Designing a minibinder against CcmA

The site on CcmA, a cell shape protein from Cytophagales, poses a problem of mixed chemistry. Its strands offer backbone groups that need hydrogen-bonding partners, while their side chains and the adjoining loops set greasy surface beside polar and charged groups. A binder has to satisfy both at once. None of these binders has been made or tested, so all structures and binding effects are predictions.

Target sequence: MFNKLEEKKSATEMVSSTNVISKETKIVGDIRAAGNIRIEGQLEGLVESKTKIVIGDSATIKGNLQSPEMEISGKVEGEVTCSGTLYLTKTAVILGNISTQKLVIENGATFNGDCRMDAKAGMNSKSGPHEEKSQKQLVSA

Starting binder sequence: SSRANIIRMLRSLARNLARQVKSRRVKRRLRRQLRRAIREVRRNPNPKGVIIEGSLIPKGDDGELEADLSVQVVEEEDDQ

Backbone model:
């Protein structure tokens, strides 16, 4: 039997991650991708991946990172939200807050801020009342 | 030194976890886990790094949270 299956998927060849921002590039804006994102340059804004973010040792990020997996070797100033594993290599410099389930820290990494591990069951299904436990009052602003 | 930096980060993380729970039993367990983790880091003169893993899971229906902290010291295994 031959290739009955070659039909026309117009094969949008789902391109896996590649370098998104080279060392000489600066982006002001947001990047959202289903696949991996690698940044070697500068970015101001939000970076979101459904799989993995890699921040190279020459990269500088001002803003927020969101991904299930992250490897950071460069500088990040802002919020890092990782639902799985966050890996900080020896050259990493994080100025801001980290939320993750598993934190791998190489000797040499610098972190200045708070680190949290949010309740697992509250990550995706609960909103509102659960976080406002009966004790904690809403602060009227 | 780098070990001192790792220990400081461990203390900060454990403190943040303890603030999220109300049970004195859980806070005491976290403190024991932290003490054990620091000891492990200090026993290794030149660690490559540490793996810190935590869990924060609702327990029961009264808003109580169960928390755990585990630490593993990672050695360099290349040529050392």
């Amino acid at each position: 039997m031959f290739n009955k299956l070659e039909e026309k998927k117009s094969a949008t060849e789902m391109v896996s991650s590649t370098n998104v921002i080279s060392k000489e590039t600066k982006i002001v804006g947001d990047i959202r991708a289903a696949g991996n994102i690698r940044i070697e340059g500068q970015l101001e804004g939000l970076v979101e991946s459904k799989t993995k973010i890699v921040i190279g040792d020459s990269a500088t990020i001002k803003g927020n990172l969101q991904s299930p997996e992250m490897e950071i070797s460069g500088k990040v100033e802002g919020e890092v939200t990782c639902s799985g594993t966050l890996y900080l290599t020896k050259t990493a410099v994080i100025l801001g807050n980290i939320s993750t389930q598993k934190l791998v820290i190489e000797n040499g990494a610098t972190f200045n801020g708070d680190c949290r591990m949010d309740a697992k069951a509250g990550m995706n299904s609960k909103s509102g009342p659960h976080e406002e436990k009966s004790q904690k009052q809403l602060v009227s602003a | 030194s780098s070990r001192a930096n790792i220990i400081r980060m461990l203390r900060s993380l454990a403190r943040n976890l303890a603030r999220q729970v109300k049970s004195r039993r859980v806070k005491r367990r976290l403190r024991r886990q932290l003490r054990r983790a620091i000891r492990e880091v200090r026993r290794n003169p030149n660690p490559k790094g540490v793996i810190i893993e935590g869990s924060l899971i609702p327990k029961g229906d009264d808003g109580e949270l169960e928390a755990d902290l585990s630490v593993q010291v990672v050695e360099e295994e290349d040529d050392q």

The starting binder, the initial working design, lays its first strand along the target's Gln101 to Asn107 and rests its first helix against Ile105, Phe111, Cys115 and Met117. Throughout, residues numbered up to 80 are the binder's, and higher numbers are the target's.

The complex formed with lysine in place of Asn46 and alanine in place of Ile52 is likely tighter than with the starting design. Loop position 46 gives up a marginal contact with the target's Asn107. Strand position 52 keeps its backbone hydrogen bond to Leu103 but loses side-chain contact with Leu103 and Met117, while the binder's Val50 now meets Ile105. A smaller residue may let the strand settle, though this variant cannot separate the mutations. Both are carried forward.

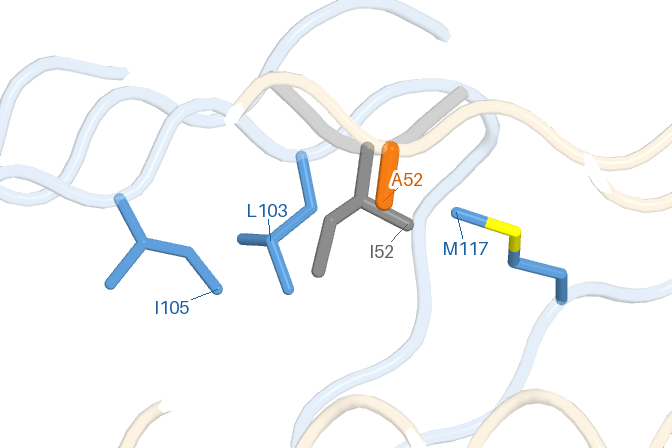
Alanine in place of Ile52 near Leu103, Ile105 and Met117, with the old side chain gray, the new one orange and target residues blue. Here and below, any dashes link polar atoms that lie close in one sampled model; a bond that most other predictions lack is treated as absent in the text.

With arginine in place of Ala52 and leucine in place of Glu53, predicted affinity falls sharply. Ala52 pairs with the backbone of the target's Leu103 and Glu53 lies against Lys102, but the variant has no reliable placement on the target. Crowding a long, charged residue into greasy surroundings could be responsible, as could removing an acid beside a lysine. Neither mutation is kept.

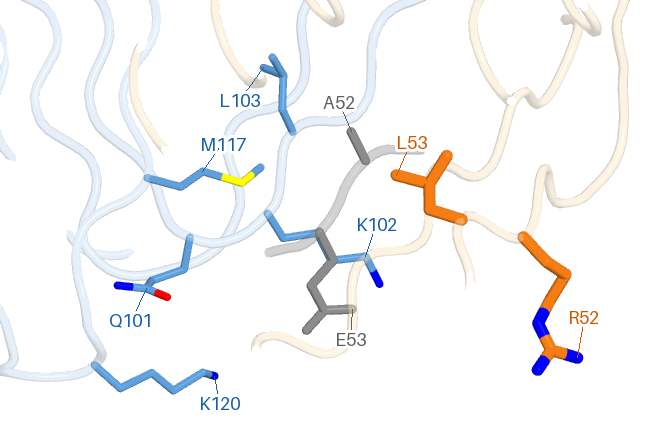
Arginine in place of Ala52 and leucine in place of Glu53, laid onto the earlier pose near Lys102, Leu103 and Met117.

The thing to know about glutamate in place of Leu17 is that it leaves the predicted interaction about as it was. This helix position goes from grazing the target's Met117 to resting against it, and the binder's Asn16 gains a hydrogen bond to the Cys115 backbone. These additions bring no evident benefit, and Leu17 stays.

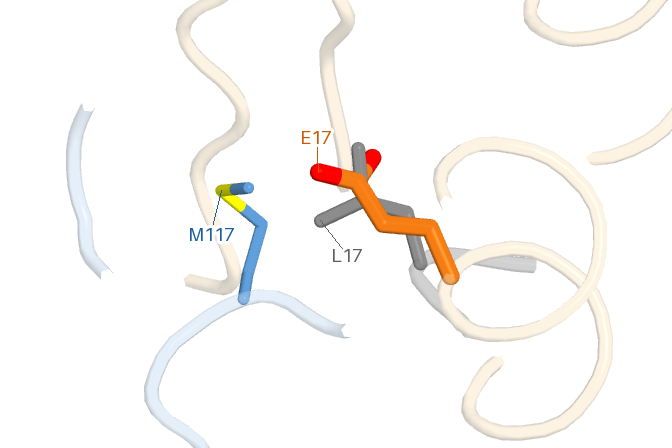
Glutamate in place of Leu17, beside the target's Met117.

Tyrosine in place of Val50 likely disfavors complex formation. The strand's backbone bond to the target's Ile105 survives, but its side-chain contact there disappears, and the binder's Met9 loses touch with Leu88. The ring may be too bulky for a spot that compact, strand-favoring valine fills. Val50 is retained.

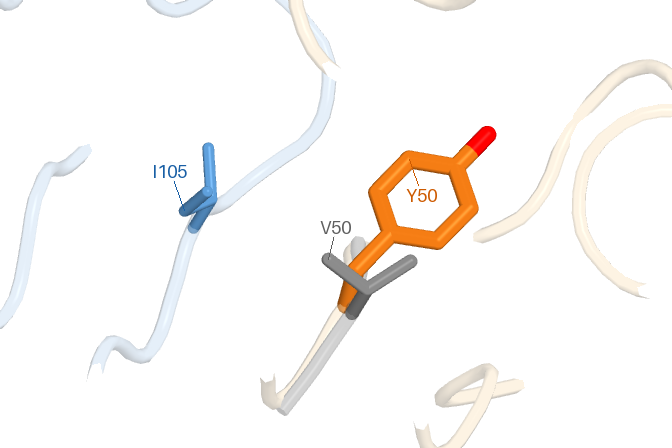
Tyrosine in place of Val50, beside the target's Ile105.

Should alanine be adopted in place of Leu13, the target is predicted to be held more tightly. Leucine reaches from the helix to the target's Cys115, Arg116 and Met117, whereas alanine keeps only Met117. The binder's Asn16 gains hydrogen bonds to Asp114 and the Cys115 backbone, although Val50 and Ile51 lose contact with Ile105 and Lys102, respectively. Trimming the side chain plausibly lets the helix approach its polar partners. Ala13 joins the working design.

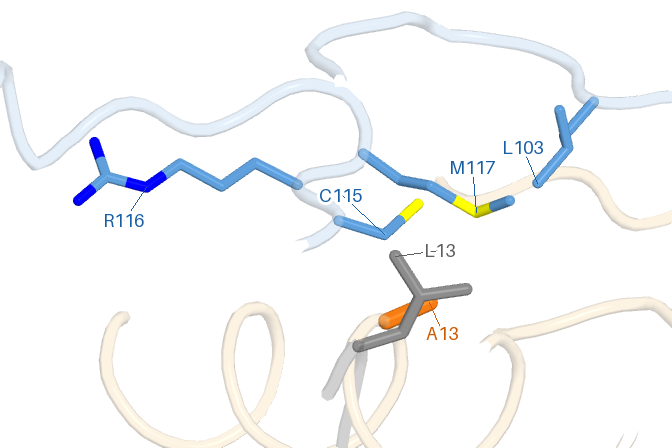
Alanine in place of Leu13, among Leu103, Cys115, Arg116 and Met117.

The complex formed with isoleucine in place of Ala52 is likely looser than with the working design. The restored side chain touches the target's Leu103, Ile105 and Met117, yet the binder's Asn16 loses its bond to Asp114 and Pro47 its packing against Asn107. Bulk here seems to cost contacts elsewhere, which suggests that alanine contributed to the earlier gain. Ala52 stays.

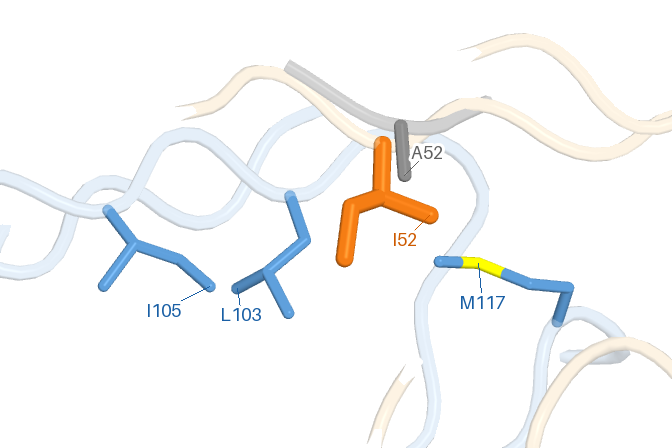
Isoleucine in place of Ala52 near Leu103, Ile105 and Met117, with the old binder laid onto the new pose.

With aspartate in place of Ser2, leucine in place of Ile6 and glutamine in place of Asn16, predicted affinity drops steeply. Among these helix positions, 6 keeps its contacts with the target's Ile105 and Asn107, but 2 loses its hydrogen bond to Asn107. Gln16 still lies against Arg116 without bonding to Asp114 or Cys115, and Ser12 also lets go of Asp114. The lost polar network is a plausible cause, though no single mutation can be blamed. All are dropped.

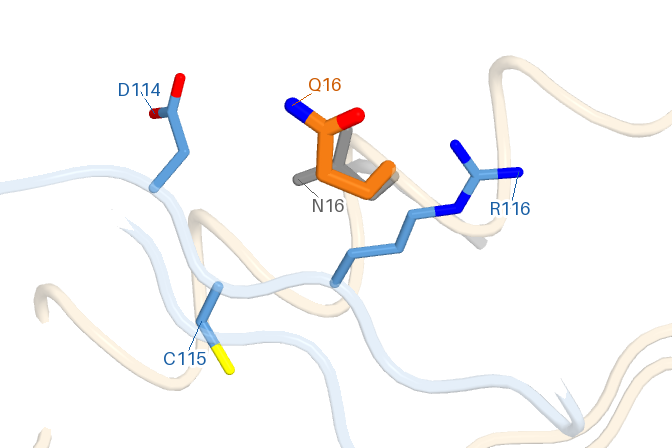
Glutamine in place of Asn16, near Asp114, Cys115 and Arg116.

The thing to know about glutamine in place of Leu56 is that it has little predicted effect on the interaction. Either side chain rests against the target's Asp118, so this strand position apparently has no special need for a greasy residue. The working design keeps leucine.

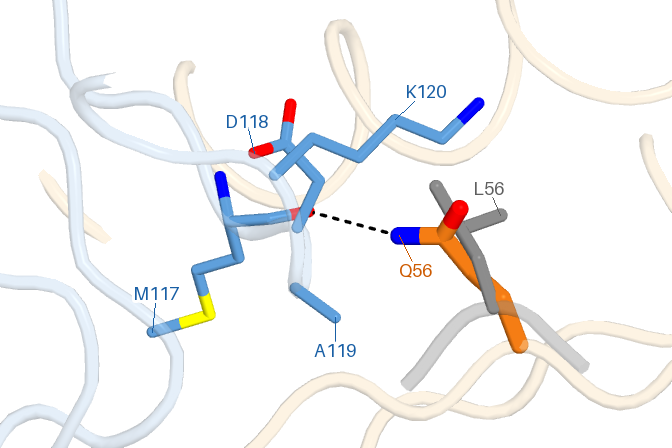
Glutamine in place of Leu56, near the target's Met117 to Lys120.

Combining lysine in place of Ile51, histidine in place of Ala52 and alanine in place of Leu56 likely disfavors complex formation strongly. The original strand residues meet the target's Val104, Leu103 and Asp118, respectively, but the variant cannot be placed with any certainty. A larger residue at 52 is again suspect, although losing the greasy partner of Val104 could also matter. None is kept.

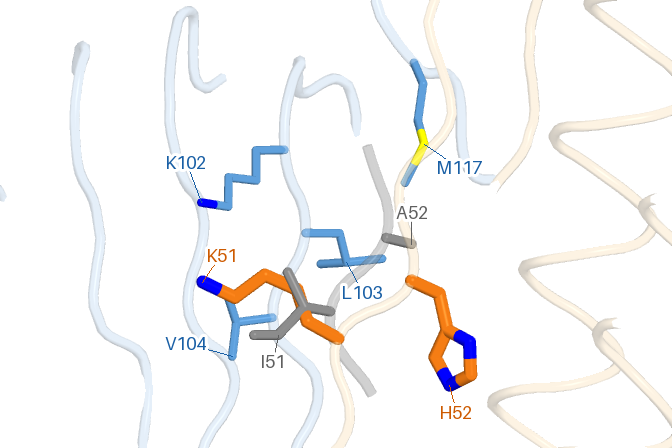
Lysine in place of Ile51 and histidine in place of Ala52, laid onto the earlier pose near Lys102, Leu103, Val104 and Met117.

Should tryptophan be adopted in place of Ala52, the target is expected to be held far more weakly. Alanine permits backbone pairing with the target's Leu103, while tryptophan alone is enough to leave the binder without a dependable docking position. Limited room would explain this and every other result at 52. Alanine remains.

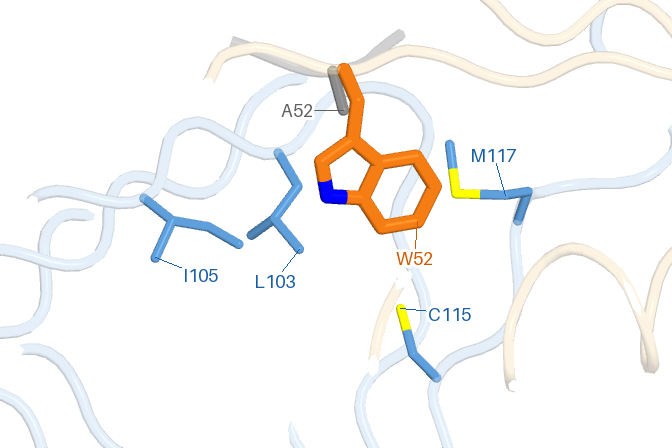
Tryptophan in place of Ala52, among Leu103, Ile105, Cys115 and Met117.

The complex formed with serine in place of Met9 is likely much looser than with the working design. Methionine extends from the helix across the target's Leu88, Leu103, Ile105 and Phe111, but serine reaches only Phe111. The binder's Ser12 and Asn16 also lose their bonds to Asp114. The long, flexible, nonpolar side chain appears to anchor the helix, and it is retained.

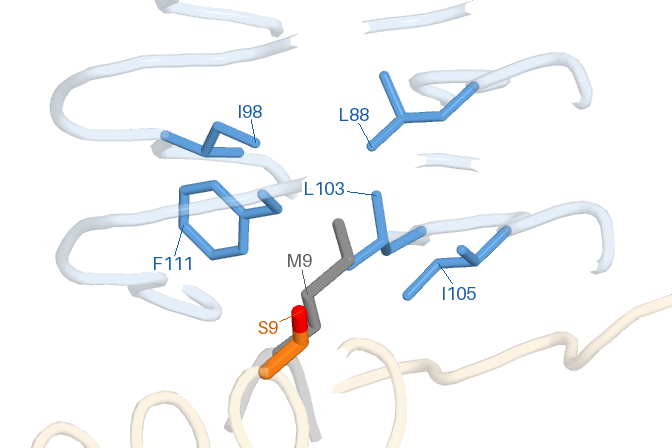
Serine in place of Met9, near Leu88, Ile98, Leu103, Ile105 and Phe111.

With lysine in place of Arg3, predicted affinity rises. Arginine only brushes the target's Asn107, whereas the lysine residue hydrogen-bonds to it through its backbone. The binder's Ile51 regains Lys102, while Pro47 loses its packing against Asn107. Since the charge is unchanged, the gain may reflect better seating of the start of the helix. Lys3 is carried forward.

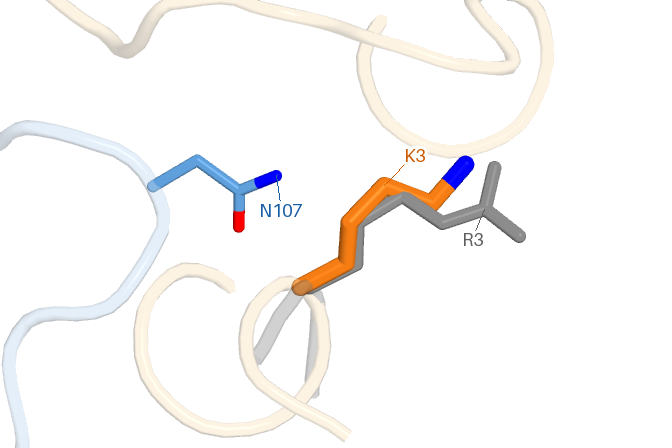
Lysine in place of Arg3, beside the target's Asn107.

The thing to know about glutamine in place of Ser2 is that it weakens the predicted interaction. Serine bonds to the target's Asn107 and nestles against it and Gly108. Glutamine scarcely reaches Asn107, and the backbone bond from Lys3 disappears too. A longer side chain may fit poorly against this loop, and the mutation is dropped.

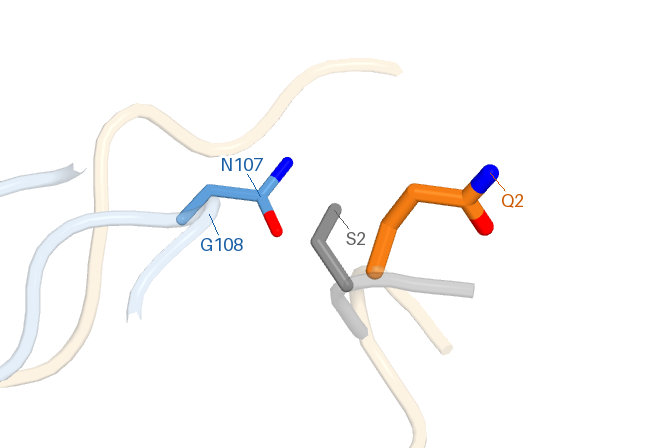
Glutamine in place of Ser2, near Asn107 and Gly108.

Aspartate in place of Ser2, together with alanine in place of Gly54, likely disfavors complex formation. Asp2 gives up serine's hydrogen bond and keeps only faint contact with the target's Asn107. Ala54 preserves the strand's backbone bond to Gln101 and adds contact with Met117. The loss at 2 resembles that with glutamine, but the added methyl at 54 cannot be ruled out. Neither is kept.

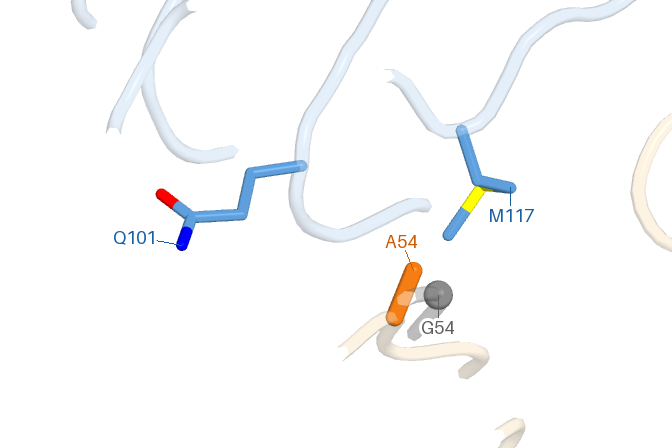
Alanine in place of Gly54, near Gln101 and Met117.

Should alanine be adopted in place of Pro58, the target is predicted to be held more weakly. Proline, further along the binder's strand, lies against the target's Met123, while alanine finds no lasting partner. Either that nonpolar contact or the ring's restraint on the backbone could matter. Pro58 stays.

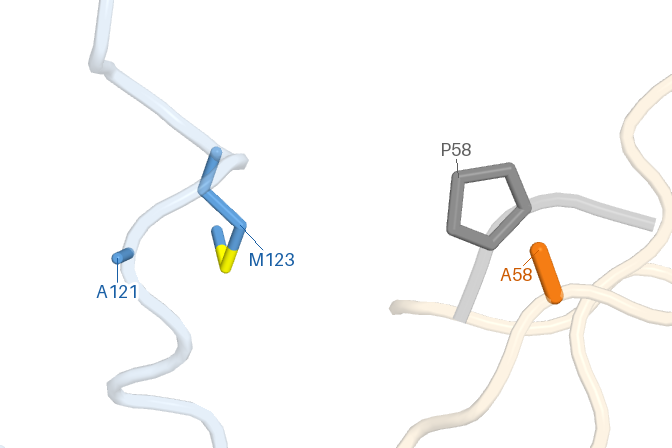
Alanine in place of Pro58, near Ala121 and Met123.

The complex formed with tyrosine in place of Lys48 is likely looser than with the working design. Tyrosine keeps the strand's backbone bond to the target's Asn107 and adds packing and a hydrogen bond with Glu106. However, the binder's Arg15 loses its salt bridge to Asp114, which may outweigh the local gain. Lys48 is retained.

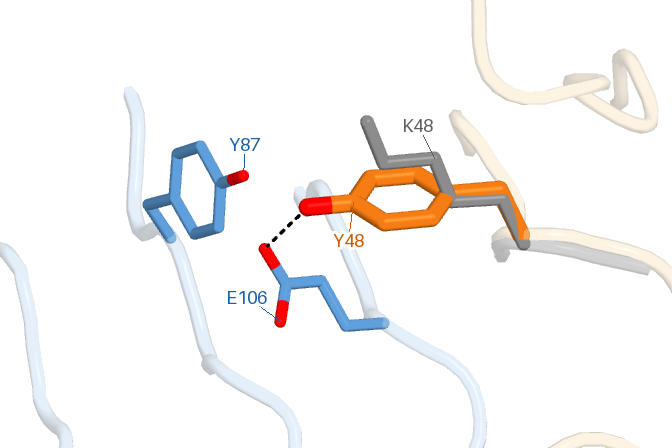
Tyrosine in place of Lys48, near Tyr87 and Glu106.

With leucine in place of Gly49 and aspartate in place of Ser70, predicted affinity stays about where it was. Glycine merely skims the target's Ile105 to Asn107, while leucine settles against Val104 and Glu106. Position 70, on the second strand, makes no steady contact either way. Lost hydrogen bonds from Lys3 to Asn107 and from Arg8 to the Phe111 backbone may offset the new packing. The working design is unchanged.

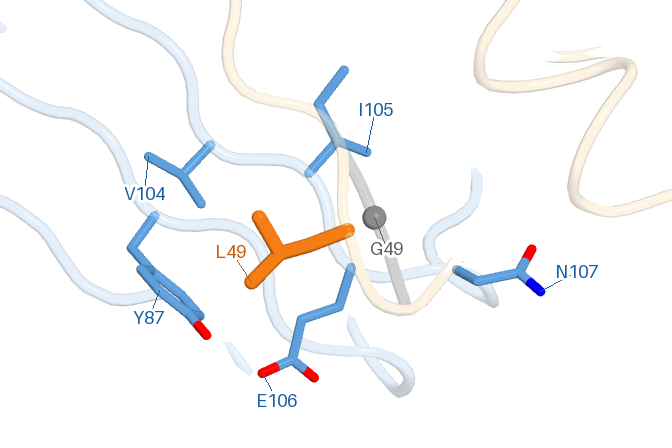
Leucine in place of Gly49, near Tyr87 and Val104 to Asn107.

The thing to know about glycine in place of Ser2, lysine in place of Gln72 and isoleucine in place of Val74 is that together they strengthen the predicted interaction. Gly2 gives up the hydrogen bond to the target's Asn107, so that bond is evidently dispensable here. On the second strand, position 72 stays clear of the target and Ile74 just reaches Val104. The binder's Asn5 gains a bond to the Phe111 backbone, perhaps because glycine lets the helix shift, but the credit cannot be divided. All are carried forward.

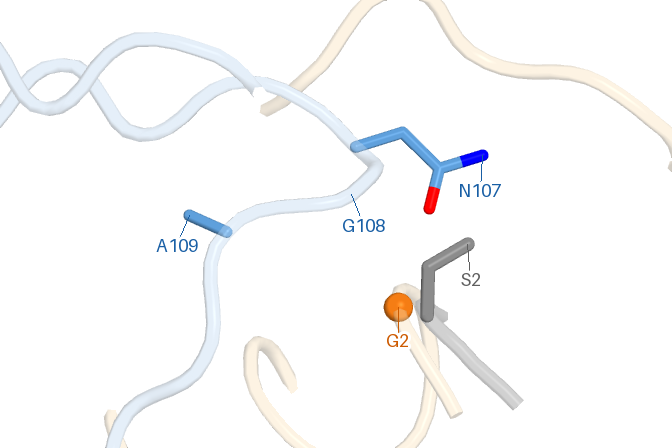
Glycine in place of Ser2, near Asn107, Gly108 and Ala109.

Valine in place of Pro47, with leucine in place of Lys48, likely leaves complex formation essentially unaffected. Both positions, where the loop enters the strand, still bond to the target's Asn107 through their backbones, which may explain the tolerance. The binder's Arg19 comes near the like-charged Arg116 without evident net cost. Neither mutation is kept.

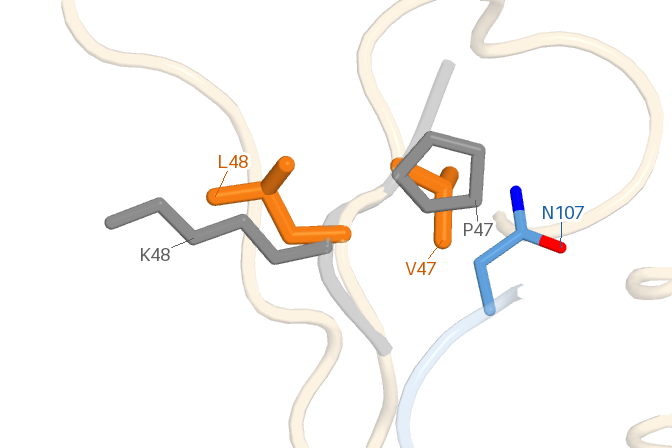
Valine in place of Pro47 and leucine in place of Lys48, beside Asn107.

The best design overall carries Gly2, Lys3, Ala13, Lys46, Ala52, Lys72 and Ile74. Its interface is modelled with confidence, and it is predicted to bind far better than the starting binder.

Final binder sequence: SGKANIIRMLRSAARNLARQVKSRRVKRRLRRQLRRAIREVRRNPKPKGVIAEGSLIPKGDDGELEADLSVKVIEEEDDQ

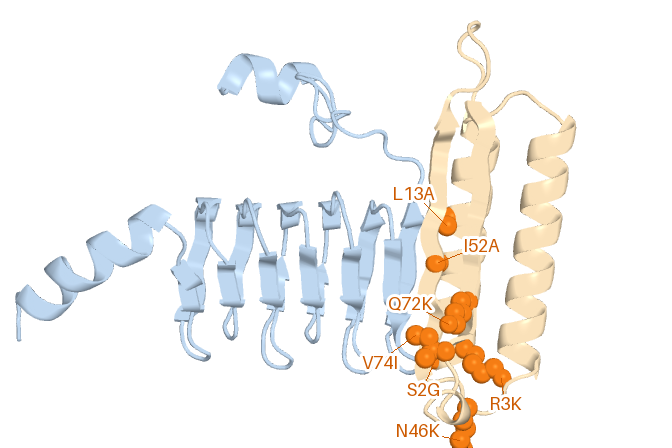
The final complex, with the target pale blue, the binder pale orange and side chains that differ from the start shown as orange spheres.

For this target, the predictions favor a binder strand whose backbone at 48, 50, 52 and 54 pairs with the target's Asn107, Ile105, Leu103 and Gln101. They favor compact valine at 50, alanine at 52 and proline further along at 58. On the helix, they favor long, nonpolar methionine at 9 against Leu103 and Phe111, alanine at 13 against Met117, lysine over arginine at 3 and a very small residue at 2. Short polar side chains at 5, 12 and 16 supply hydrogen bonds to Asp114 and the backbone of Ala109, Phe111 and Cys115. Positions 17 and 56 appear tolerant of polar replacements.

The predictions argue against bulk at 2, 13, 50 and especially 52, against a short polar residue at 9, and against tyrosine at 48. Extra local contact often fails to help, so each mutation is best judged also by whether the helix keeps its modelled bonds to Asp114 and Asn107.